# Side-chain recognition between a nanobody and thioredoxin

The target was thioredoxin from the Terrabacteria group.

Target sequence: MAIQYVDDESFKEQIKEGFVIVDFFSTTCVPCKAFSRILEELDAELPFINIVKVNTTDYPKLGKENRIFGVPTVQFYKDGEKKFEHVGVMEVEEIKEKITEFMY

Starting nanobody, numbered sequentially along the chain: QLQLVESGGGLVQPGGSLRLSCEASGSVSSILAMAWYRQAPGKQRELVAYITSGGSTNYADSVKGRFTISRDNAKNTVYLQMNSLRPEDTAIYYCAAAVIESGDIAKHWGKGTPVTVSS

Folding the sequences together gives this model.
Amino acid sequence: MAIQYVDDESFKEQIKEGFVIVDFFSTTCVPCKAFSRILEELDAELPFINIVKVNTTDYPKLGKENRIFGVPTVQFYKDGEKKFEHVGVMEVEEIKEKITEFMY
Amino acid sequence: QLQLVESGGGLVQPGGSLRLSCEASGSVSSILAMAWYRQAPGKQRELVAYITSGGSTNYADSVKGRFTISRDNAKNTVYLQMNSLRPEDTAIYYCAAAVIESGDIAKHWGKGTPVTVSS
Repeated sequence: MAIQYVDDESFKEQIKEGFVIVDFFSTTCVPCKAFSRILEELDAELPFINIVKVNTTDYPKLGKENRIFGVPTVQFYKDGEKKFEHVGVMEVEEIKEKITEFMY
Repeated sequence: QLQLVESGGGLVQPGGSLRLSCEASGSVSSILAMAWYRQAPGKQRELVAYITSGGSTNYADSVKGRFTISRDNAKNTVYLQMNSLRPEDTAIYYCAAAVIESGDIAKHWGKGTPVTVSS
């Protein structure tokens, strides 16, 4: 199972090791719904990529601590370190390009 | 240039075991993960298991505890040990590999190896 929804504790655990894509979203965000479908397509194609979803409506503290001022916001983590951040929707091909840059 | 060749499929009785092999050749150093998928007649292709280049594994719920994916890096080969086989495991099993190609990630597929579980 490659897509996981997290709370305050599980977020820290999920980004601690390895390569992780994090999607910060909110429940009323229309572009977030489009991005979620893109991430589902990515997961179907590349199920070994770990994707973590943070609902900033349910967990506003995570949004604040990570300085999320717009949604969707995607971040890449490698072994607990943020390597990449993009505010707005990314297409699947853009995500793949960025994966090749930071996953190693 | 990456080539994937599956072997080990066949006919087996319920409760039996099979071991599938997938040998990778060509540009194997750019492989991020290898996986087994299966497709039963009239069904969509589904993920069975994967193993990453770093050794992390994952399994579909329907096979967890019965199937084991493993890798022999010296032979560039990934295995699927299938135990306690059931009629619903009957499918064509496909090996897949995700590789980095020119700044993108591409998926390559083997031709498939049929597995029939029948009493």

Every structure described here, and every gain, loss or lack of change in binding, was estimated by computation rather than measured.

## A33S

In the starting nanobody, which served as the first parent, A33 of CDR1 lay against the target's F48. Replacing it with serine left predicted binding essentially unchanged, and the parent was kept. S33 still met F48, and the binder's T52 now touched that ring as well. Serine is only a little larger than alanine, which probably explains why it was tolerated.

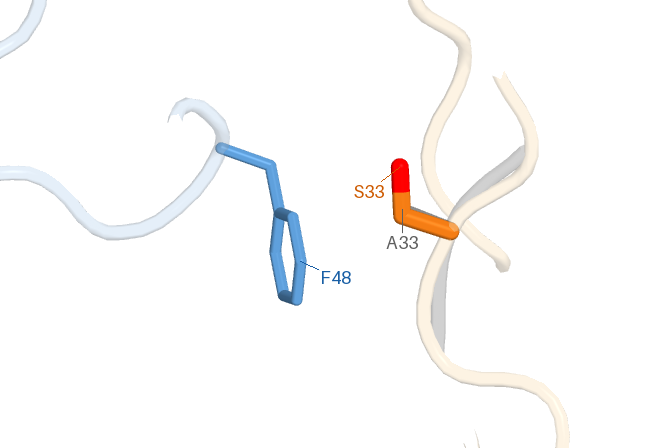
A33S beside target F48, with the old side chain in gray, the new one in orange and the target in blue. Here and below, any dashes link polar atoms that lie close in one sampled model; the text goes by what most predictions agree on, which may be fewer bonds.

## N58D+I105T

This mutant altered N58 of CDR2, which grazed the target's M1, and I105 of CDR3, which rested on target L46, I99 and T100. The calculation strongly disfavored the pair. No reliable bound arrangement emerged, so new contacts could not be assigned. A shorter, more polar threonine may have covered the nonpolar patch poorly, but its effect could not be separated from that of the new charge at position 58.

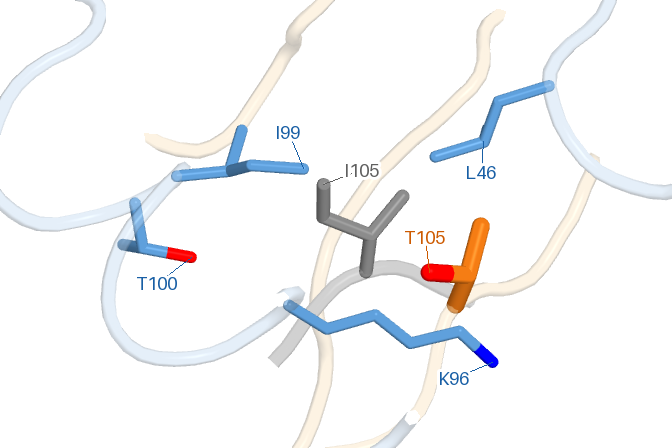
I105T with target residues L46, K96, I99 and T100.

## K107H

Histidine replaced K107, a CDR3 residue that donated a hydrogen bond to the backbone of target E45. The mutation was predicted to weaken binding. H107 nevertheless kept a hydrogen bond to that backbone and also leaned against E45, so the contacts did not explain the loss.

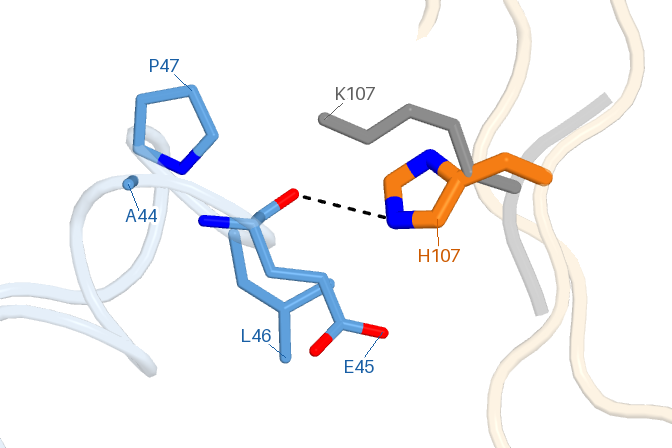
K107H near target residues A44, E45, L46 and P47.

## N58L

The binder's N58, in marginal contact with target M1, was changed to leucine. The result was a predicted loss. L58 made fuller contact with M1, as a nonpolar side chain might beside methionine. Chain termini are often mobile, and contact with one may have been worth too little to offset placing leucine at the edge of the interface.

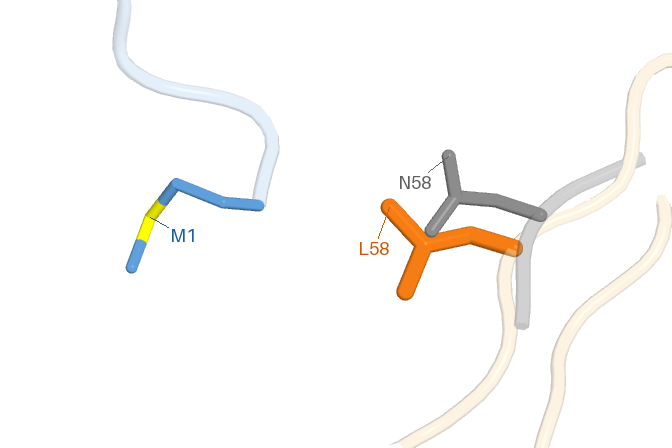
N58L beside target M1.

## K107Y

Tyrosine was next put in place of the binder's K107, the hydrogen-bond partner of the target's E45 backbone. This mutant was disfavored by the calculation, and its placement on the target was uncertain. Since histidine had also fared poorly, a flexible lysine may have suited this site better than a rigid ring.

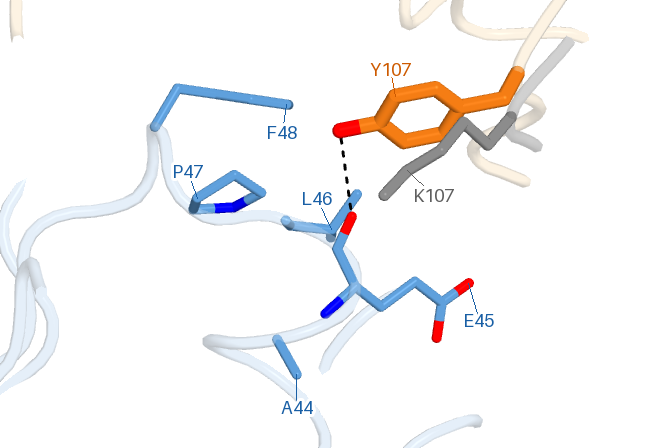
K107Y with the target segment from A44 to F48.

## A33Y

The methyl group of binder A33, which touched target F48, gave way to the much larger side chain of tyrosine. A large predicted loss followed, and the complex could not be modelled with confidence. Given the tolerance for serine, the simplest inference was that a ring had no room here.

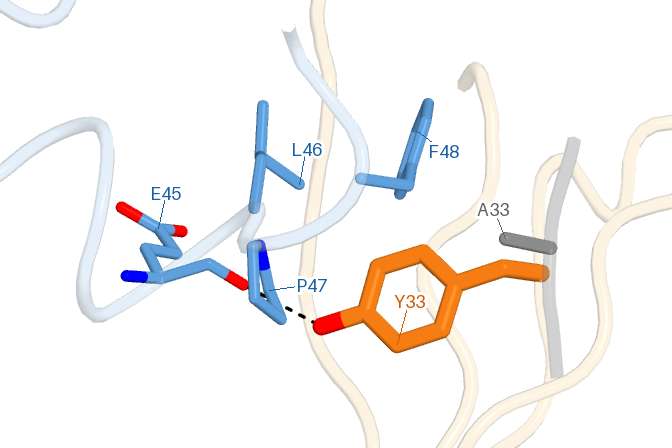
A33Y with target residues E45, L46, P47 and F48.

## A98F

Another alanine facing target F48, A98 of CDR3, was mutated to phenylalanine. This change was predicted to strengthen binding, and the mutant became the parent. F98 stretched across target L46, P47 and F48, while the hydrogen bond from binder K107 to the E45 backbone disappeared. Leucine, proline and phenylalanine offer a largely hydrocarbon surface that suits an aromatic ring, and covering more of it apparently outweighed the lost bond.

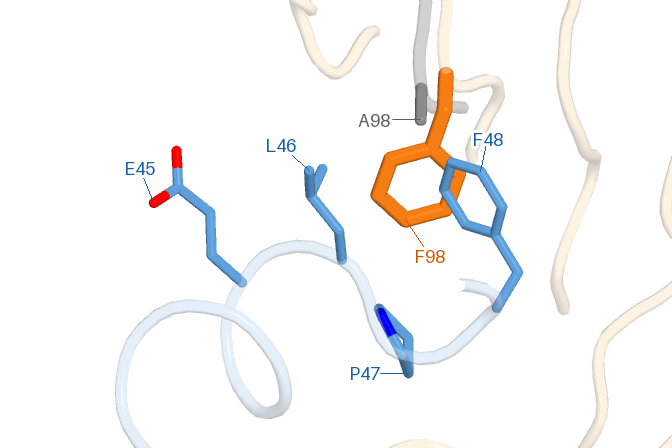
A98F with target residues E45, L46, P47 and F48.

## L32W

In the parent carrying F98, L32 of CDR1 contacted target F48. Its replacement by tryptophan was strongly disfavored by the calculation.

W32 reached target I49, I99 and M103 in addition to F48. Elsewhere, binder I100 met target M103 and the backbone of binder G103 formed a hydrogen bond to target T100, but a salt bridge between binder D104 and target K96 was lost. The bulky indole may have pushed CDR3 into a less favorable arrangement, despite the wider contact.

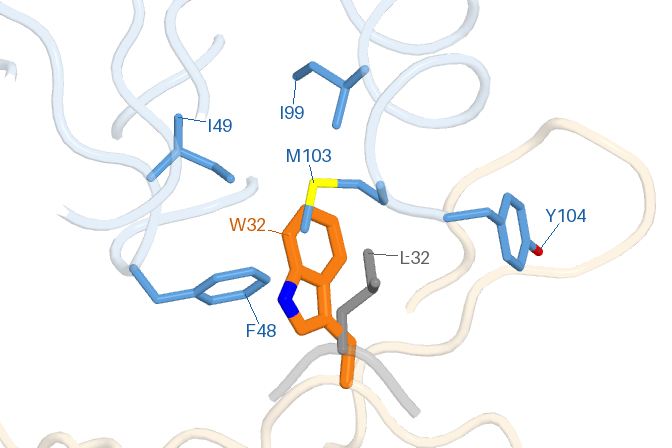
L32W among target residues F48, I49, I99, M103 and Y104.

## A33M

Methionine was introduced at binder position 33, where alanine sat against target F48. Binding was predicted to weaken sharply. M33 touched both P47 and F48 of the target, while the binder's F98 lost its contact with P47. Even a flexible side chain seemed too large here, possibly because it competed with F98 for the same surface.

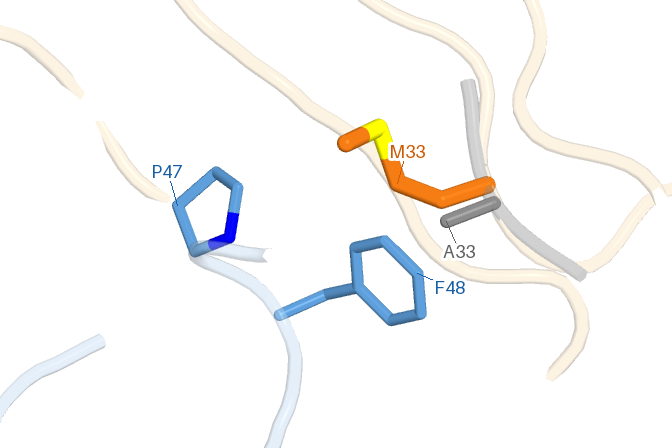
A33M beside target P47 and F48.

## D104T

D104 of CDR3, which formed the salt bridge with target K96, was changed to threonine. The calculation favored the mutation, and it was carried forward with A98F in a new parent.

T104 only brushed target E93, K96, E97 and T100, but the backbone of neighboring binder I105 gained a hydrogen bond to K96. On this target helix, K96 lies among the acidic E93 and E97, so aspartate may have met repulsion as well as attraction. A neutral residue plausibly relieved that conflict while letting the backbone engage the lysine.

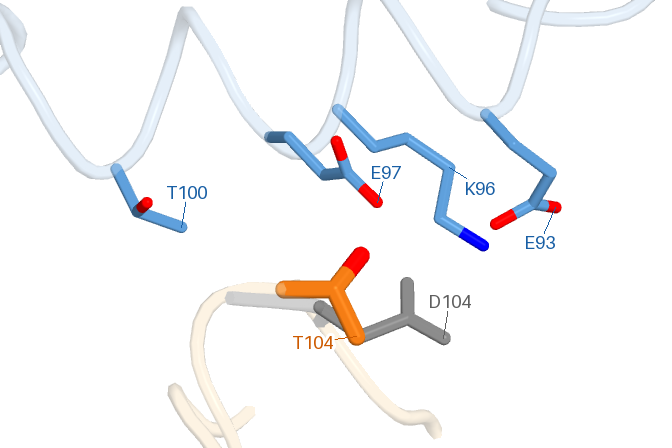
D104T with target residues E93, K96, E97 and T100.

## I105Y

Binder I105 now combined its backbone hydrogen bond to target K96 with contacts to L46, I99 and T100. Substituting tyrosine produced a large predicted loss.

Y105 touched L46 and K96 and hydrogen-bonded to T100, but gave up I99 and the backbone bond. The disturbance spread: binder F98 parted from target L46, and binder I100 from target T100. The long phenolic side chain probably could not sit where the compact isoleucine had, and so displaced its neighbors.

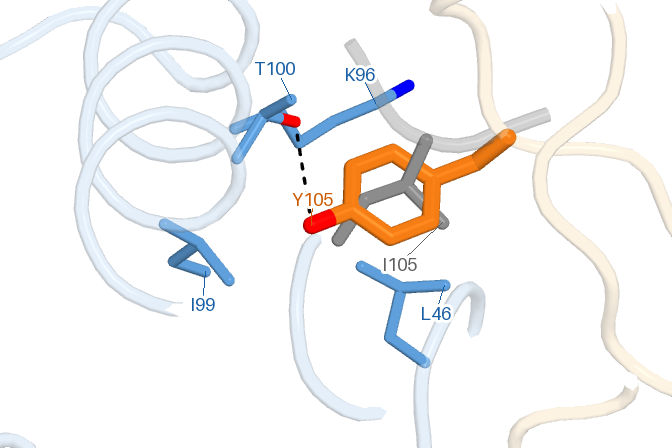
I105Y with target residues L46, K96, I99 and T100.

## Y50W+T104L

Y50 of CDR2 lay over target P47 and F48, while binder T104 skimmed the target helix around K96. Changing them to tryptophan and leucine, respectively, was predicted to weaken binding greatly.

W50 retained the tyrosine's contacts and added a hydrogen bond to the P47 backbone. L104 made only slight contact with target T100, and the backbone bond from binder I105 to target K96 was lost. That loss or crowding by the larger ring could have been responsible, as neither mutation was examined alone.

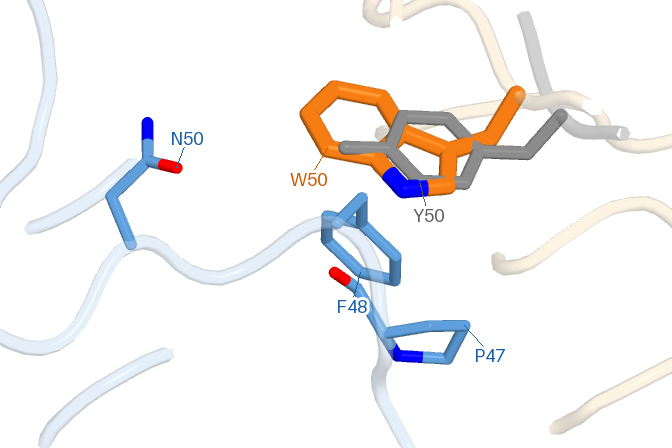
Y50W with target residues P47, F48 and N50.

## L32N+G103P

Asparagine replaced binder L32, which in this parent contacted target F48 and Y104, and proline replaced binder G103, which lightly touched target E97 and T100. The combination was disfavored by the calculation.

N32 stayed against Y104 and hydrogen-bonded to it but left F48, while P103 remained peripheral. Binder I100, S102 and I105 gained contacts with target F48, T100 and K96, respectively, although I105 lost its backbone bond to K96. Removing a nonpolar partner of F48 and restricting the CDR3 backbone with proline were both plausible costs.

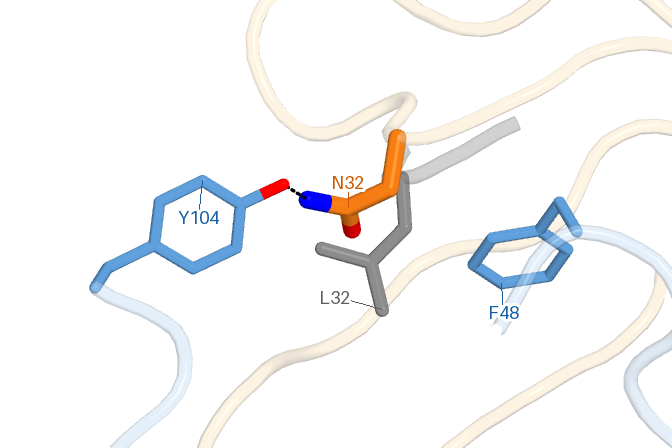
L32N beside target F48 and Y104.

## F98D

The ring of binder F98, which spanned target L46, P47 and F48, was exchanged for the carboxylate of aspartate. This brought a predicted loss. D98 still reached L46 and F48 but not P47, and binder K107 recovered its hydrogen bond to the target's E45 backbone. As with A98F, covering the nonpolar loop appeared to matter more than that bond, and a charge would be costly to strip of water there.

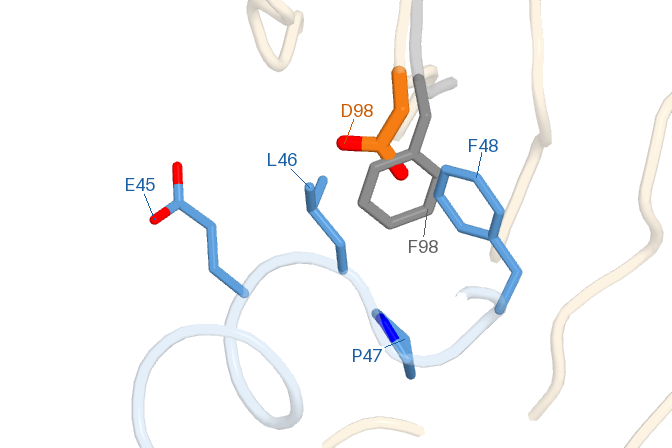
F98D with target residues E45, L46, P47 and F48.

## A33L

Binder A33, still in contact with target F48, was mutated to leucine. The calculation disfavored this mutant by a wide margin. L33 touched F48 just as alanine had, so the contacts alone offered no explanation. Taken with the tyrosine and methionine mutants, however, the result suggested a size limit that hydrophobic character could not overcome.

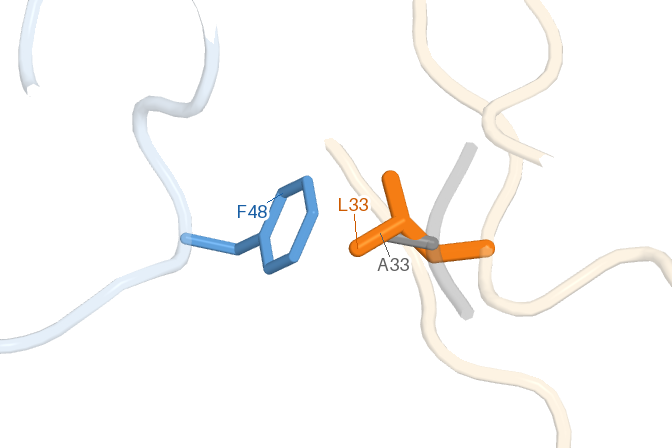
A33L beside target F48.

## F98Y+I105N

This mutant added a hydroxyl to binder F98, which covered target L46, P47 and F48, and put asparagine in place of binder I105, which lay on target L46, I99 and T100 and bonded to K96 through its backbone. The predicted loss was large, and no dependable model of the complex was obtained. A polar residue at position 105 was the likelier cause, since the other mutants lacking I105 had also fared badly, but F98Y could have contributed.

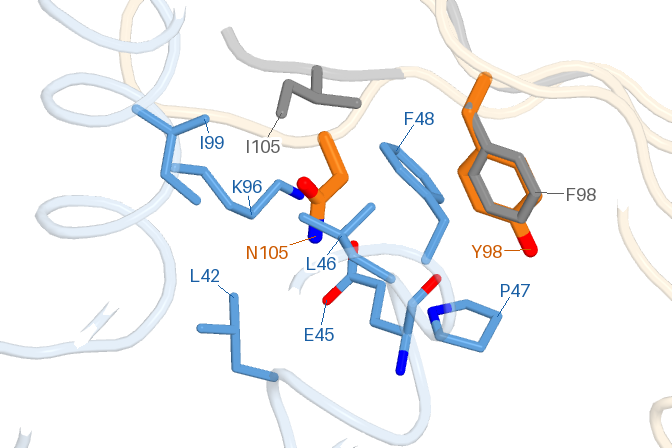
F98Y+I105N laid onto the parent's pose, with target residues including L46, P47, F48, K96 and I99.

## L32M+F98W

Methionine replaced binder L32, the partner of target F48 and Y104, and tryptophan replaced binder F98 over target L46, P47 and F48. Together they gave a predicted gain, and both were retained.

M32 preserved the leucine's contacts. W98 covered the same loop as phenylalanine and added a hydrogen bond to the backbone of target E45. Binder I100 also gained contact with target Y104, and binder I105 with target K96. An indole offers both a broad nonpolar face and an NH donor, which may have suited this loop, while flexible methionine may have eased the fit nearby. The gain could not be assigned to either mutation alone.

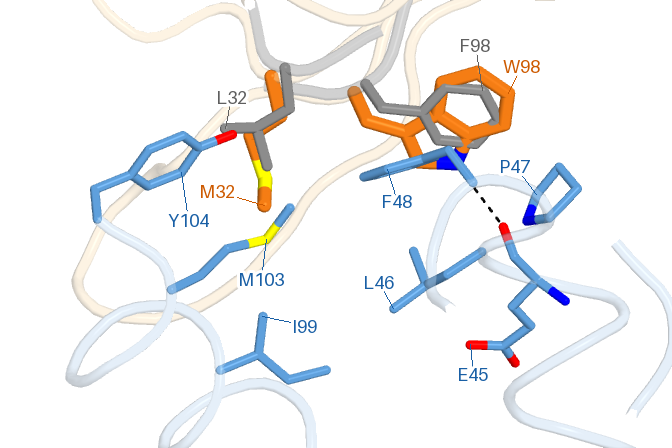
L32M+F98W with target residues E45, L46, P47, F48, I99, M103 and Y104.

## L32M+A98W+D104T and the preferences of the target

The best design overall differed from the start by L32M+A98W+D104T and was strongly favored over it by the calculation. Its interface was modelled with confidence.

Final sequence: QLQLVESGGGLVQPGGSLRLSCEASGSVSSIMAMAWYRQAPGKQRELVAYITSGGSTNYADSVKGRFTISRDNAKNTVYLQMNSLRPEDTAIYYCAAWVIESGTIAKHWGKGTPVTVSS

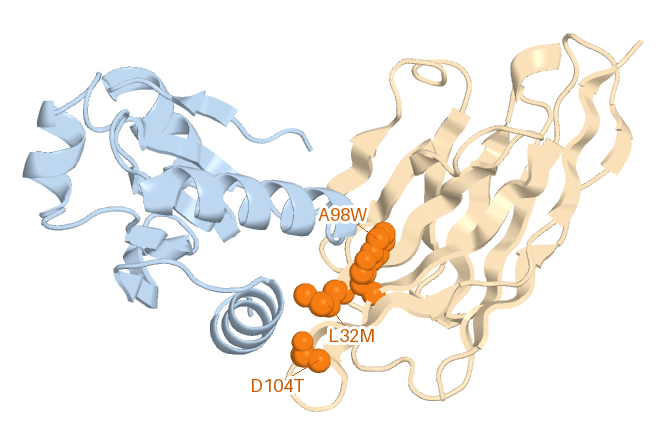
The final complex, with the target in pale blue, the binder in pale orange and the side chains that differ from the start as orange spheres.

The predictions favored a binder that surrounded the target's L46, P47 and F48 loop with nonpolar side chains of well-matched size. Binder position 98 did best with a large aromatic residue, whereas position 33 needed a small one, alanine or serine, although both faced F48. Leucine or methionine at binder position 32 bridged target F48 and Y104, and the binder's Y50 and framework L47 completed the cover over P47.

Along the target helix bearing K96, I99 and T100, the calculation favored isoleucine at binder position 105 and threonine over aspartate at 104. Binder I100 added contact with target T100 and Y104. The hydrogen bonds to this helix in the final model came from the binder's backbone, from G103 to T100 and from I105 to K96.

The predictions argued against bulk at binder position 33, tryptophan at 32, aspartate at 98, leucine at 58, tyrosine at 105 and rings at 107. Small polar residues at 32 and 105 also looked unfavorable, though they appeared only in double mutants. Added contacts or hydrogen bonds were no guarantee of a predicted gain, especially when they came with a disturbed fit of CDR3.